# Reading a nanobody interface against a heavy-metal-associated domain, change by change

The target is a heavy-metal-associated domain-containing protein from a Spirochaetaceae bacterium.

Target sequence: MEKTLLDMQGGTCTSCSIAIEHFAKRLKGISFVEVDRGKSRIYLEHDGDQANVDKVIEMVQRIGYDAWPAKQAEADQAAPASD

Starting nanobody, numbered straight along the chain as shown: QVQLQESGGGLVQAGGSLRLSCAASGSSIEHLVAGWYRQAPGKQREFVAISLEEETDYAGSVKGRFTISRDNAKNTVYLQMNSLEPEDTAVYYCNVIENGRDYWGQGTQVTVSA

A model of the two together, with the target as the first chain:
């Protein structure tokens, strides 16, 4: 089980958040989905297969929002354990 | 823009059934998210059912009793409501998501009497 944080743009539509949570969780390899509209983020737990995370991103884009990994920011660089 | 019109509401006794319809115009809804929500007096609108192509999901309180479906030839989404209970009394709203925006019908009243 791996955790990924996505940033998203456009997160004010309540039914959009409901759709993302209900349908992204049904994708193969996705075990948990939570949309935080206040922070415009999507929290995922998944099997570590990037293709399944990409399918979540594609679904968000088809709804009319955009989403991208927050990992280019602070989330992927959590506490400097590697240095 | 998509426009939505609900119909099929009414008064029904507990244990009865109703089928709601939501006719869409202005855009095809075949590949869009469509859903049903409801609002009882003095309460916030709550999720009931949602559909994206062949995938469906439901609120726990209606699962097993309500079924969302579509007729793409008629550009219409349905809600079959079985085993109705008085707590199902509400205005039911159809919803479609297009380009990141909600579109809503004006609602249809469902009243379930004991």
């Amino acid at each position: 089980m791996e955790k990924t944080l996505l940033d998203m743009q456009g997160g004010t539509c309540t039914s959009c958040s409901i759709a993302i949570e209900h349908f992204a969780k049904r994708l193969k390899g996705i075990s948990f989905v939570e949309v935080d509209r206040g922070k415009s983020r999507i929290y995922l737990e998944h099997d570590g297969d990037q293709a399944n995370v990409d399918k979540v991103i594609e679904m968000v884009q088809r709804i009319g929002y955009d989403a991208w990994p927050a990992k280019q920011a602070e989330a992927d660089q959590a506490a400097p354990a590697s240095d | 823009q998509v426009q939505l019109q609900e119909s099929g509401g009414g008064l029904v006794q507990a244990g009865g059934s109703l089928r709601l319809s939501c006719a869409a115009s202005g855009s095809s809804i075949e590949h869009l998210v469509a859903g049903w929500y409801r609002q009882a007096p003095g309460k916030q609108r709550e999720f009931v059912a949602i559909s994206l192509e062949e995938e469906t999901d439901y609120a726990g309180s209606v699962k097993g009793r309500f079924t969302i479906s579509r007729d793409n030839a008629k550009n219409t989404v349905y809600l079959q409501m079985n085993s109705l209970e008085p707590e199902d009394t509400a205005v039911y709203y159809c919803n479609v998501i297009e380009n990141g925006r909600d579109y809503w019908g004006q609602g249809t009243q469902v009243t379930v009497s004991a």

The structures and the binding effects described here are all computed; plausible as they may be, they are predictions and not measurements.

## I to V at position 50, with T to I at position 56

Q: Both positions lie in the binder's CDR2. I50 packs against the target's A19 and F23, while T56 only grazes F23 and R26. The mutant trims I50 to V and swaps the polar T56 for a greasy I. How does it compare with the starting design?

A: It ranks higher, so both changes carry forward. V50 keeps F23 but loses A19, and V33 in CDR1 lets go of A19 too. In exchange, the backbone at I56 hydrogen-bonds to the target's R26, and the backbone at G100 gains a hydrogen bond to Y65. The new bond at 56 may outweigh the thinner packing at 50, but the pair was not separated.

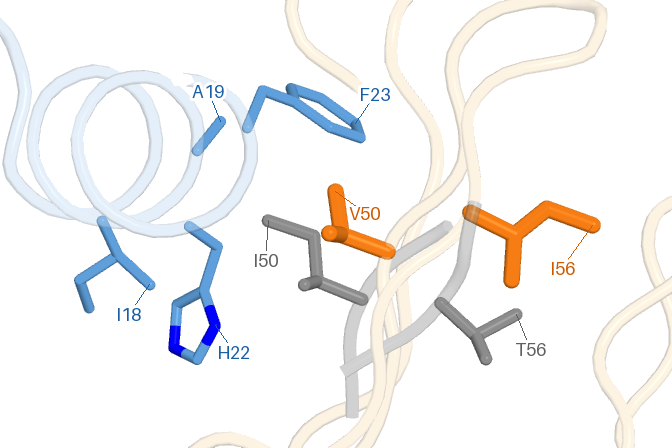
I to V at position 50 and T to I at position 56, with old side chains in gray, new ones in orange and the target's I18, A19, H22 and F23 in blue. Here and below, any dashes link polar atoms that lie close in one sampled model; the description keeps to bonds found in a majority of the models.

## V to I at position 50, with D to E at position 102

Q: This mutant puts I back at position 50, where V touches only F23. In CDR3 it also lengthens D102, which packs on the target's C13 and hydrogen-bonds to S15, by one carbon. The negative charge stays. Does the pair help or hurt?

A: The pair is predicted to be advantageous and joins the running best. I50 regains A19 alongside F23, and V33 touches A19 again. E102 keeps its old contacts and adds a hydrogen bond to the backbone of S15. Extra greasy surface at 50 and extra reach at 102 are both plausible reasons, and this mutant alone cannot rank them.

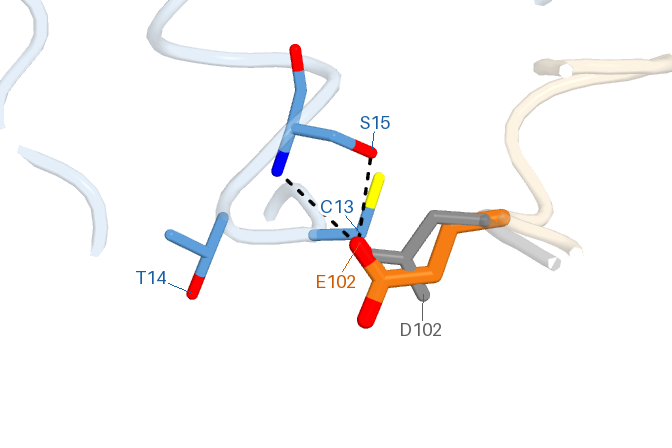
D to E at position 102, beside the target's C13, T14 and S15.

## I to V at position 50, with L to F at position 52

Q: V returns at position 50, this time beside a new partner. L52, also in CDR2, packs on the target's F23 and R62, and here it becomes the larger, aromatic F. What does the calculation say?

A: The mutant is predicted to be harmless: it ranks about level with the running best, which stays as it was, with I50 and L52. F52 spreads over F23, M59, R62 and I63, while V50 again loses A19. Wider contact at one position may simply offset thinner contact at the other.

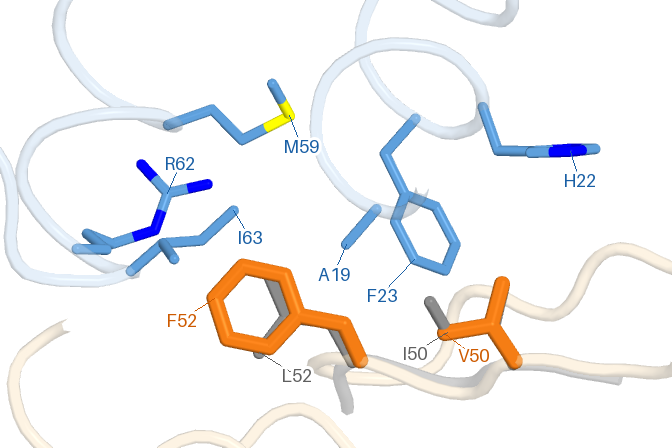
L to F at position 52 and I to V at position 50, near the target's A19, H22, F23, M59, R62 and I63.

## E to D at position 55, with D to T at position 57

Q: Two CDR2 acids change together. E55 packs on F23 and forms a salt bridge with the target's R26. D57 hydrogen-bonds to H22 and packs on H22 and R26. The first becomes a shorter acid, the second an uncharged T. Is the mutant favored?

A: It is disfavored by the calculation, and neither change is kept. D55 still packs on F23 but pairs with R62 instead of R26. T57 touches H22 and F23 without the hydrogen bond, and G100 loses a backbone hydrogen bond with I63. Removing a negative charge near R26 is a likely cost, though the two changes are not told apart.

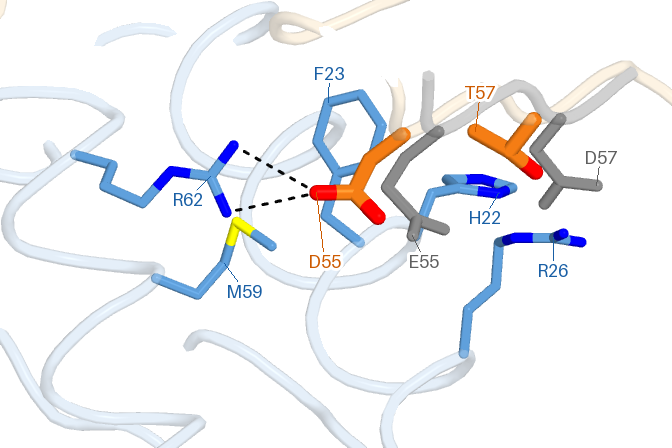
D to T at position 57 and E to D at position 55, near the target's H22, F23, R26, M59 and R62.

## V to I at position 33, with E to V at position 98

Q: V33 in CDR1 packs on the target's A19 and F23. E98 in CDR3 has no lasting contact with the target. The mutant gives position 33 one more carbon and replaces the charged E98 with a greasy V. Where does it land?

A: It ranks lower, and the running best is unchanged. I33 keeps A19 and F23 and even adds I63, while V98 remains out of contact. The contacts do not explain the drop; they show only that an additional touch is no guarantee of a better prediction.

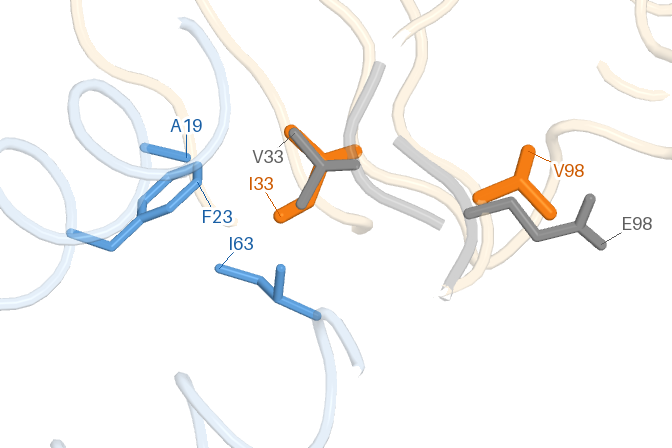
V to I at position 33 and E to V at position 98, with the target's A19, F23 and I63.

## E to D at position 102

Q: Now position 102 changes alone, from E back to the shorter D. E102 packs on the target's C13 and hydrogen-bonds to both S15 and its backbone. Does that one carbon matter?

A: By the score, the mutant is inferior, so E102 stays. D102 keeps C13 and one hydrogen bond to S15 but loses the one to the backbone. With nothing else altered, the result supports E itself at this position, probably because the longer acid reaches both partners.

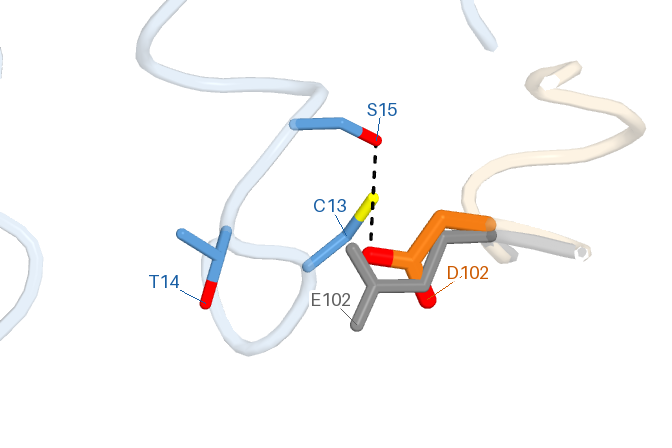
E to D at position 102, beside the target's C13, T14 and S15.

## N to Y at position 99, with E to N at position 102

Q: In CDR3, N99 just brushes the target's I63 and G64, and it becomes a bulky, aromatic Y. E102, with its packing on C13 and two hydrogen bonds at S15, becomes the uncharged, shorter N. How does the mutant fare?

A: It is predicted to be strongly damaging, and the running best stands. Y99 only brushes G64. N102 keeps C13 and a hydrogen bond to S15 but not the one to the backbone. V33 trades A19 and F23 for I63, and G100 loses its backbone hydrogen bond with I63. The shorter side chain at 102 again fits a loss of reach, but how much Y99 adds is unknown.

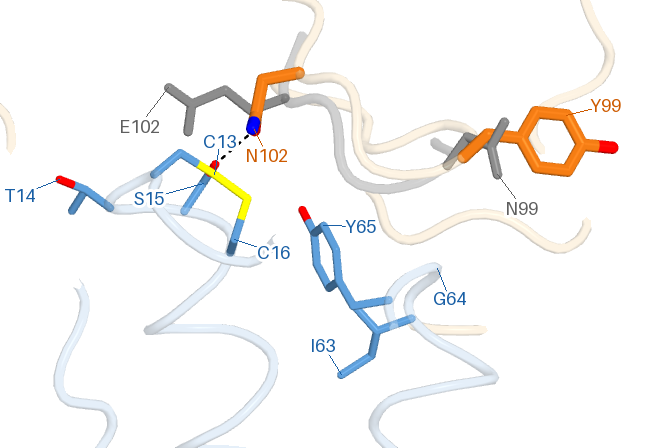
E to N at position 102 and N to Y at position 99, near the target's C13, T14, S15, C16, I63, G64 and Y65.

## G to R at position 100

Q: G100 in CDR3 has no side chain, and it meets the target through backbone hydrogen bonds with I63 and Y65. The mutant gives it a long, positively charged R. Is that worth disturbing the backbone?

A: The change is predicted to be helpful, and R100 enters the running best. Both backbone hydrogen bonds go, but the new side chain packs on the target's Q9, G64 and Y65. In CDR2, E54 forms a salt bridge with R62, while E55 gives up R26 and packs on M59. V33 swaps A19 for I63. The likeliest gain is reach: a long side chain covers surface that G cannot.

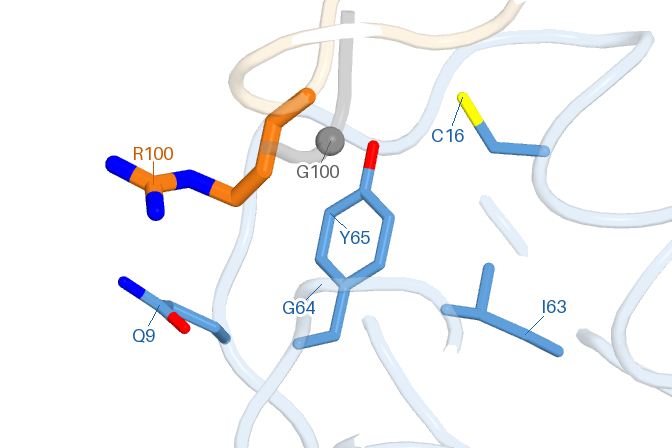
G to R at position 100, with the target's Q9, C16, I63, G64 and Y65.

## Y to R at position 58

Q: Y58, near the end of CDR2, merely skims the target's H22. The mutant replaces its aromatic ring with a flexible, positively charged R. With so little contact at stake, does it matter?

A: It ranks lower, and Y58 stays. R58 has no lasting contact with the target. Nearby, the salt bridge from E54 to R62 disappears, as do E55's packing on M59 and V33's on F23. The ring may help support its neighbors, although the contacts cannot prove it.

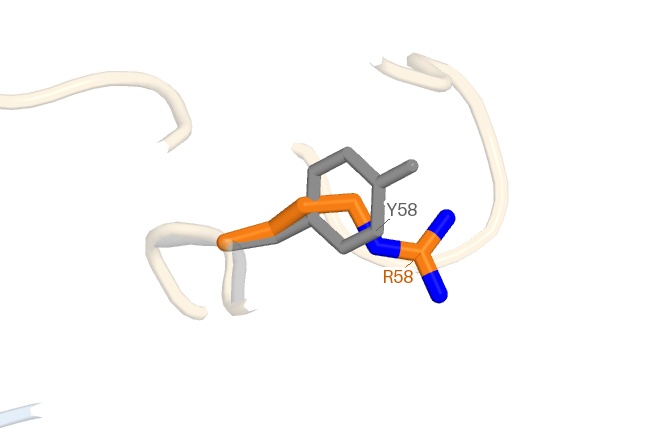
Y to R at position 58, where no target residue is close enough to be drawn.

## Y to S at position 58

Q: The same position changes again, now to a small, uncharged S. This takes away the ring without bringing in a charge. Does the mutant behave differently?

A: No, it too is predicted to be harmful, and the running best does not move. S58 still skims H22, and V33 touches A19 while losing F23. The salt bridge from E54 to R62 and E55's packing on M59 vanish once more. Since a charged and an uncharged replacement both fall short, the missing aromatic ring is a more likely cause than the added charge.

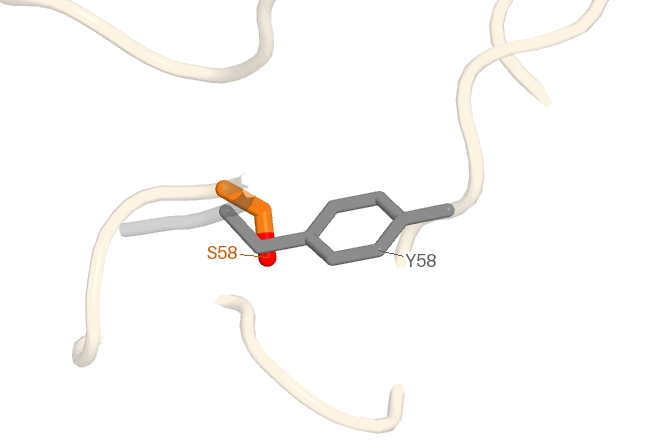
Y to S at position 58, where no target residue is close enough to be drawn.

## L to M at position 52, with R to T at position 100

Q: L52 packs on the target's F23 and R62, and it becomes the more flexible M. R100 packs on Q9, G64 and Y65, and it becomes the short, uncharged T. Can the interface absorb both?

A: The mutant ranks far lower, and neither change is kept. M52 holds F23 and R62 and adds M59. T100 still packs on G64 and Y65 but no longer on Q9, and E55 loses M59. The shortened reach at 100 is a reasonable suspect, but the pair leaves the blame shared.

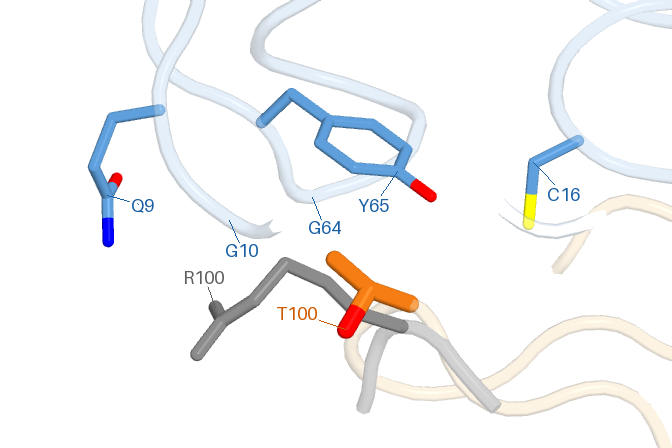
R to T at position 100, with the target's Q9, G10, C16, G64 and Y65.

## E to F at position 55, with I to F at position 97

Q: E55 packs on the target's F23 and M59 and forms a salt bridge with R62. I97 in CDR3 packs on C16. Both become the large, aromatic F. Does more greasy surface pay?

A: The calculation strongly disfavors it, so E55 and I97 remain. F55 packs on F23, M59 and R62, but the salt bridge is gone. F97 touches C13, C16, G64 and Y65, more than I97 did. Meanwhile R100 loses G64, D57 loses its packing on R26, and V33 trades F23 for S15 and A19. Losing a negative charge beside R62 probably costs something; the role of F97 is unclear.

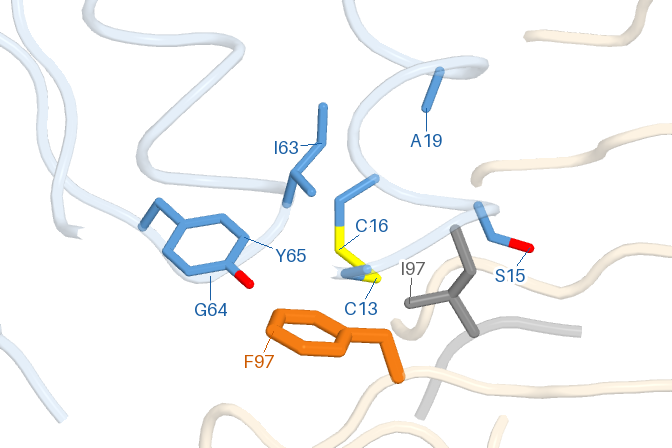
I to F at position 97, with the target's C13, S15, C16, A19, I63, G64 and Y65.

## I to R at position 50

Q: Position 50 changes alone this time. I50 packs on the target's A19 and F23, and the mutant puts a long, positively charged R there. Could it find a partner?

A: It is far inferior by the score, and I50 stays. The model no longer settles on a placement that can be trusted, so there are no new contacts to read. A charged side chain is a poor match for the greasy surface of A19 and F23, which is the likely problem.

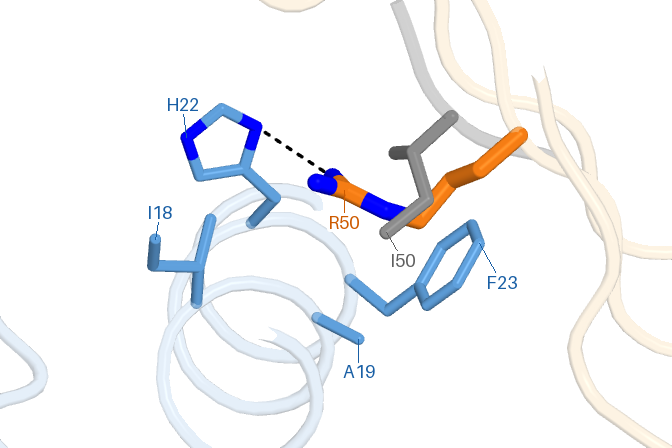
I to R at position 50, with the target's I18, A19, H22 and F23.

## L to K at position 52, with I to T at position 56

Q: L52, which packs on F23 and R62, becomes a positively charged K. I56, whose backbone hydrogen-bonds to the target's R26, goes back to the polar T of the starting design. What follows?

A: The mutant is predicted to be severely damaging, and the running best holds. K52 keeps F23 but places its charge close to the like charge of R62. T56 only grazes F23 and R26, without the backbone hydrogen bond. The salt bridges from E54 to R62 and from D57 to R26 are lost as well. Repulsion between K52 and R62 is a likely contributor, with the share of T56 unresolved.

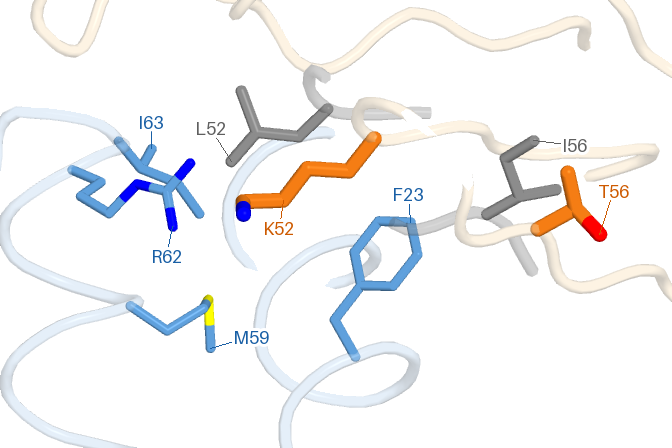
L to K at position 52 and I to T at position 56, near the target's F23, M59, R62 and I63.

## I to F at position 50, with D to W at position 57

Q: I50, on A19 and F23, becomes the aromatic F. D57 hydrogen-bonds to H22, packs on H22 and R26, and forms a salt bridge with R26; it becomes W, the bulkiest side chain of all. Is size an advantage here?

A: The mutant falls far below the running best, which keeps I50 and D57. F50 packs on A19 and H22 but misses F23. W57 hydrogen-bonds to the backbone of H22 and packs on H22, F23 and R26, yet cannot form the salt bridge. V33 and L52 also lose F23. An uncharged ring cannot replace the acid's pairing with R26, though F50 may share the cost.

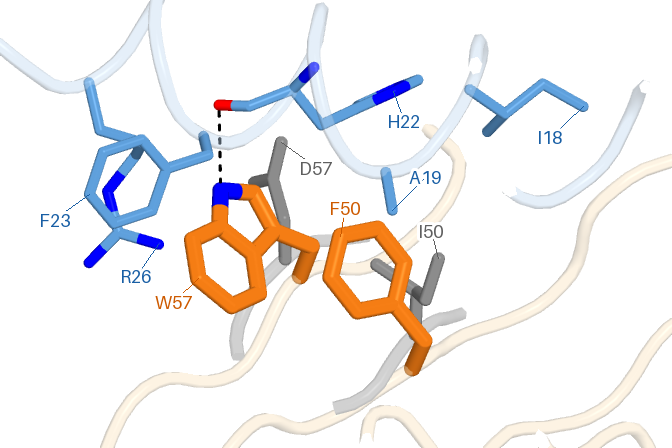
D to W at position 57 and I to F at position 50, near the target's I18, A19, H22, F23 and R26.

## R to N at position 100

Q: R100, which packs on the target's Q9, G64 and Y65, changes alone to N. The new side chain is polar, but shorter and uncharged. Can a hydrogen bond make up for the lost length?

A: Apparently not: the mutant ranks far lower, and R100 stays. N100 hydrogen-bonds to the backbone of the target's G11 and packs on Y65, but Q9 and G64 are no longer covered. With no other change involved, the drop belongs to this position, and the loss of the long side chain is the simplest explanation.

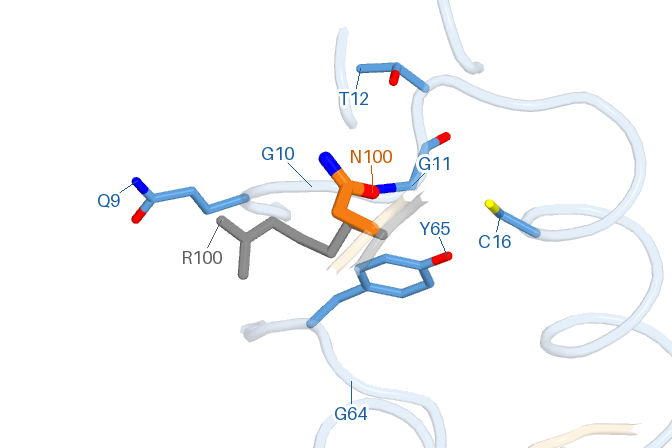
R to N at position 100, with the target's Q9, G10, G11, T12, C16, G64 and Y65.

## I to L at position 50, with I to F at position 97

Q: I50 becomes L, equally greasy but differently branched. I97, which packs on C16, becomes F again, now with this new partner. Does the mutant gain?

A: It is heavily disfavored by the calculation, and both I residues remain. L50 packs on S15, I18, A19 and F23, and F97 on C13, C16 and Y65, so each touches more than before. Against that, V33 loses F23, R100 loses G64, and E102 loses its hydrogen bond to the backbone of S15. A bulky ring at 97 may crowd its neighbors, but the contacts do not settle it.

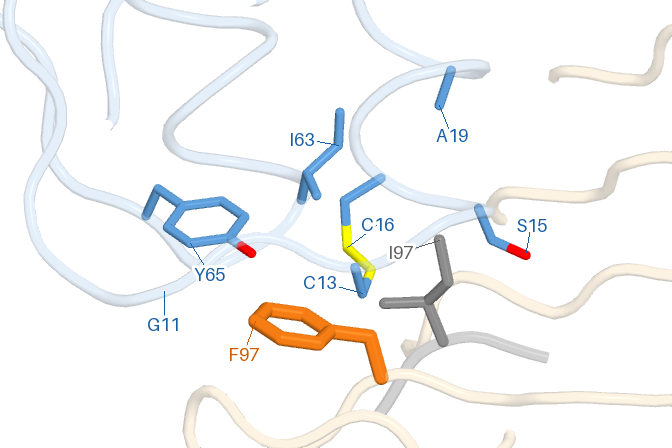
I to F at position 97, with the target's G11, C13, S15, C16, A19, I63 and Y65.

## E to K at position 53, with D to L at position 57

Q: E53 in CDR2 forms a salt bridge with the target's R62, and the mutant reverses its charge with K. D57, with its hydrogen bond to H22 and salt bridge to R26, becomes the greasy L. How does the interface respond?

A: This mutant is predicted to be highly damaging, and nothing is carried forward. The model finds no reliable placement, so no new contacts can be described. Losing two acids that face R62 and R26, and adding a positive charge, is a likely reason, though the two changes are not separated.

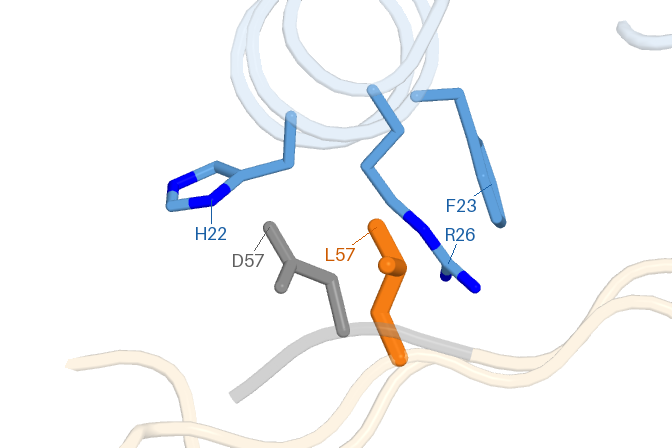
D to L at position 57, with the target's H22, F23 and R26.

## The overall best

The best design is the one reached with R at position 100. It differs from the start by I at 56, R at 100 and E at 102, with position 50 back to its original I. It is predicted to rank far above the starting design.

Final nanobody: QVQLQESGGGLVQAGGSLRLSCAASGSSIEHLVAGWYRQAPGKQREFVAISLEEEIDYAGSVKGRFTISRDNAKNTVYLQMNSLEPEDTAVYYCNVIENRREYWGQGTQVTVSA

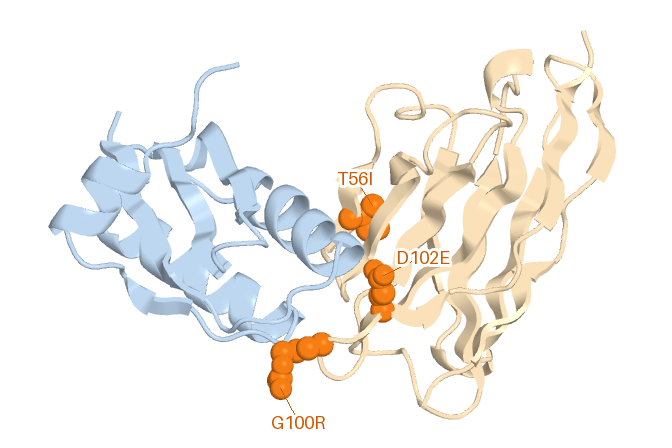
The whole final complex, with the target in pale blue, the binder in pale orange and the side chains that differ from the start as orange spheres.

## What this target wants from a binder

The predictions favor a greasy center ringed by acids. At position 50, I suits the target's A19 and F23. R there fares far worse by itself, while V, F and L came only with other changes, so their verdicts are less certain. L52 and V33 add to the same patch. F at 52 looks tolerable when paired with V50; K, close to R62, is best avoided.

Around that patch, the target's R26 and R62 call for negative charge. In the final model E53, E54, E55 and D57 all pair with them. Every mutant that removes an acid at 53, 55 or 57 ranks lower, although always in company with another change. I56 accompanies a gain, but its own share is unproven.

In CDR3, position 102 wants E, long enough to serve S15 and its backbone; D alone is worse. Position 100 wants a long side chain such as R over Q9, G64 and Y65, since both G and N rank lower in single comparisons. Position 97 is safer with I than F, with the reason still open. Y58 deserves keeping even though it hardly meets the target.

Finally, contact alone is a weak guide: several mutants touch more of the target and still rank lower. The predictions favor matching charge, size and greasiness to each spot over simply adding bulk.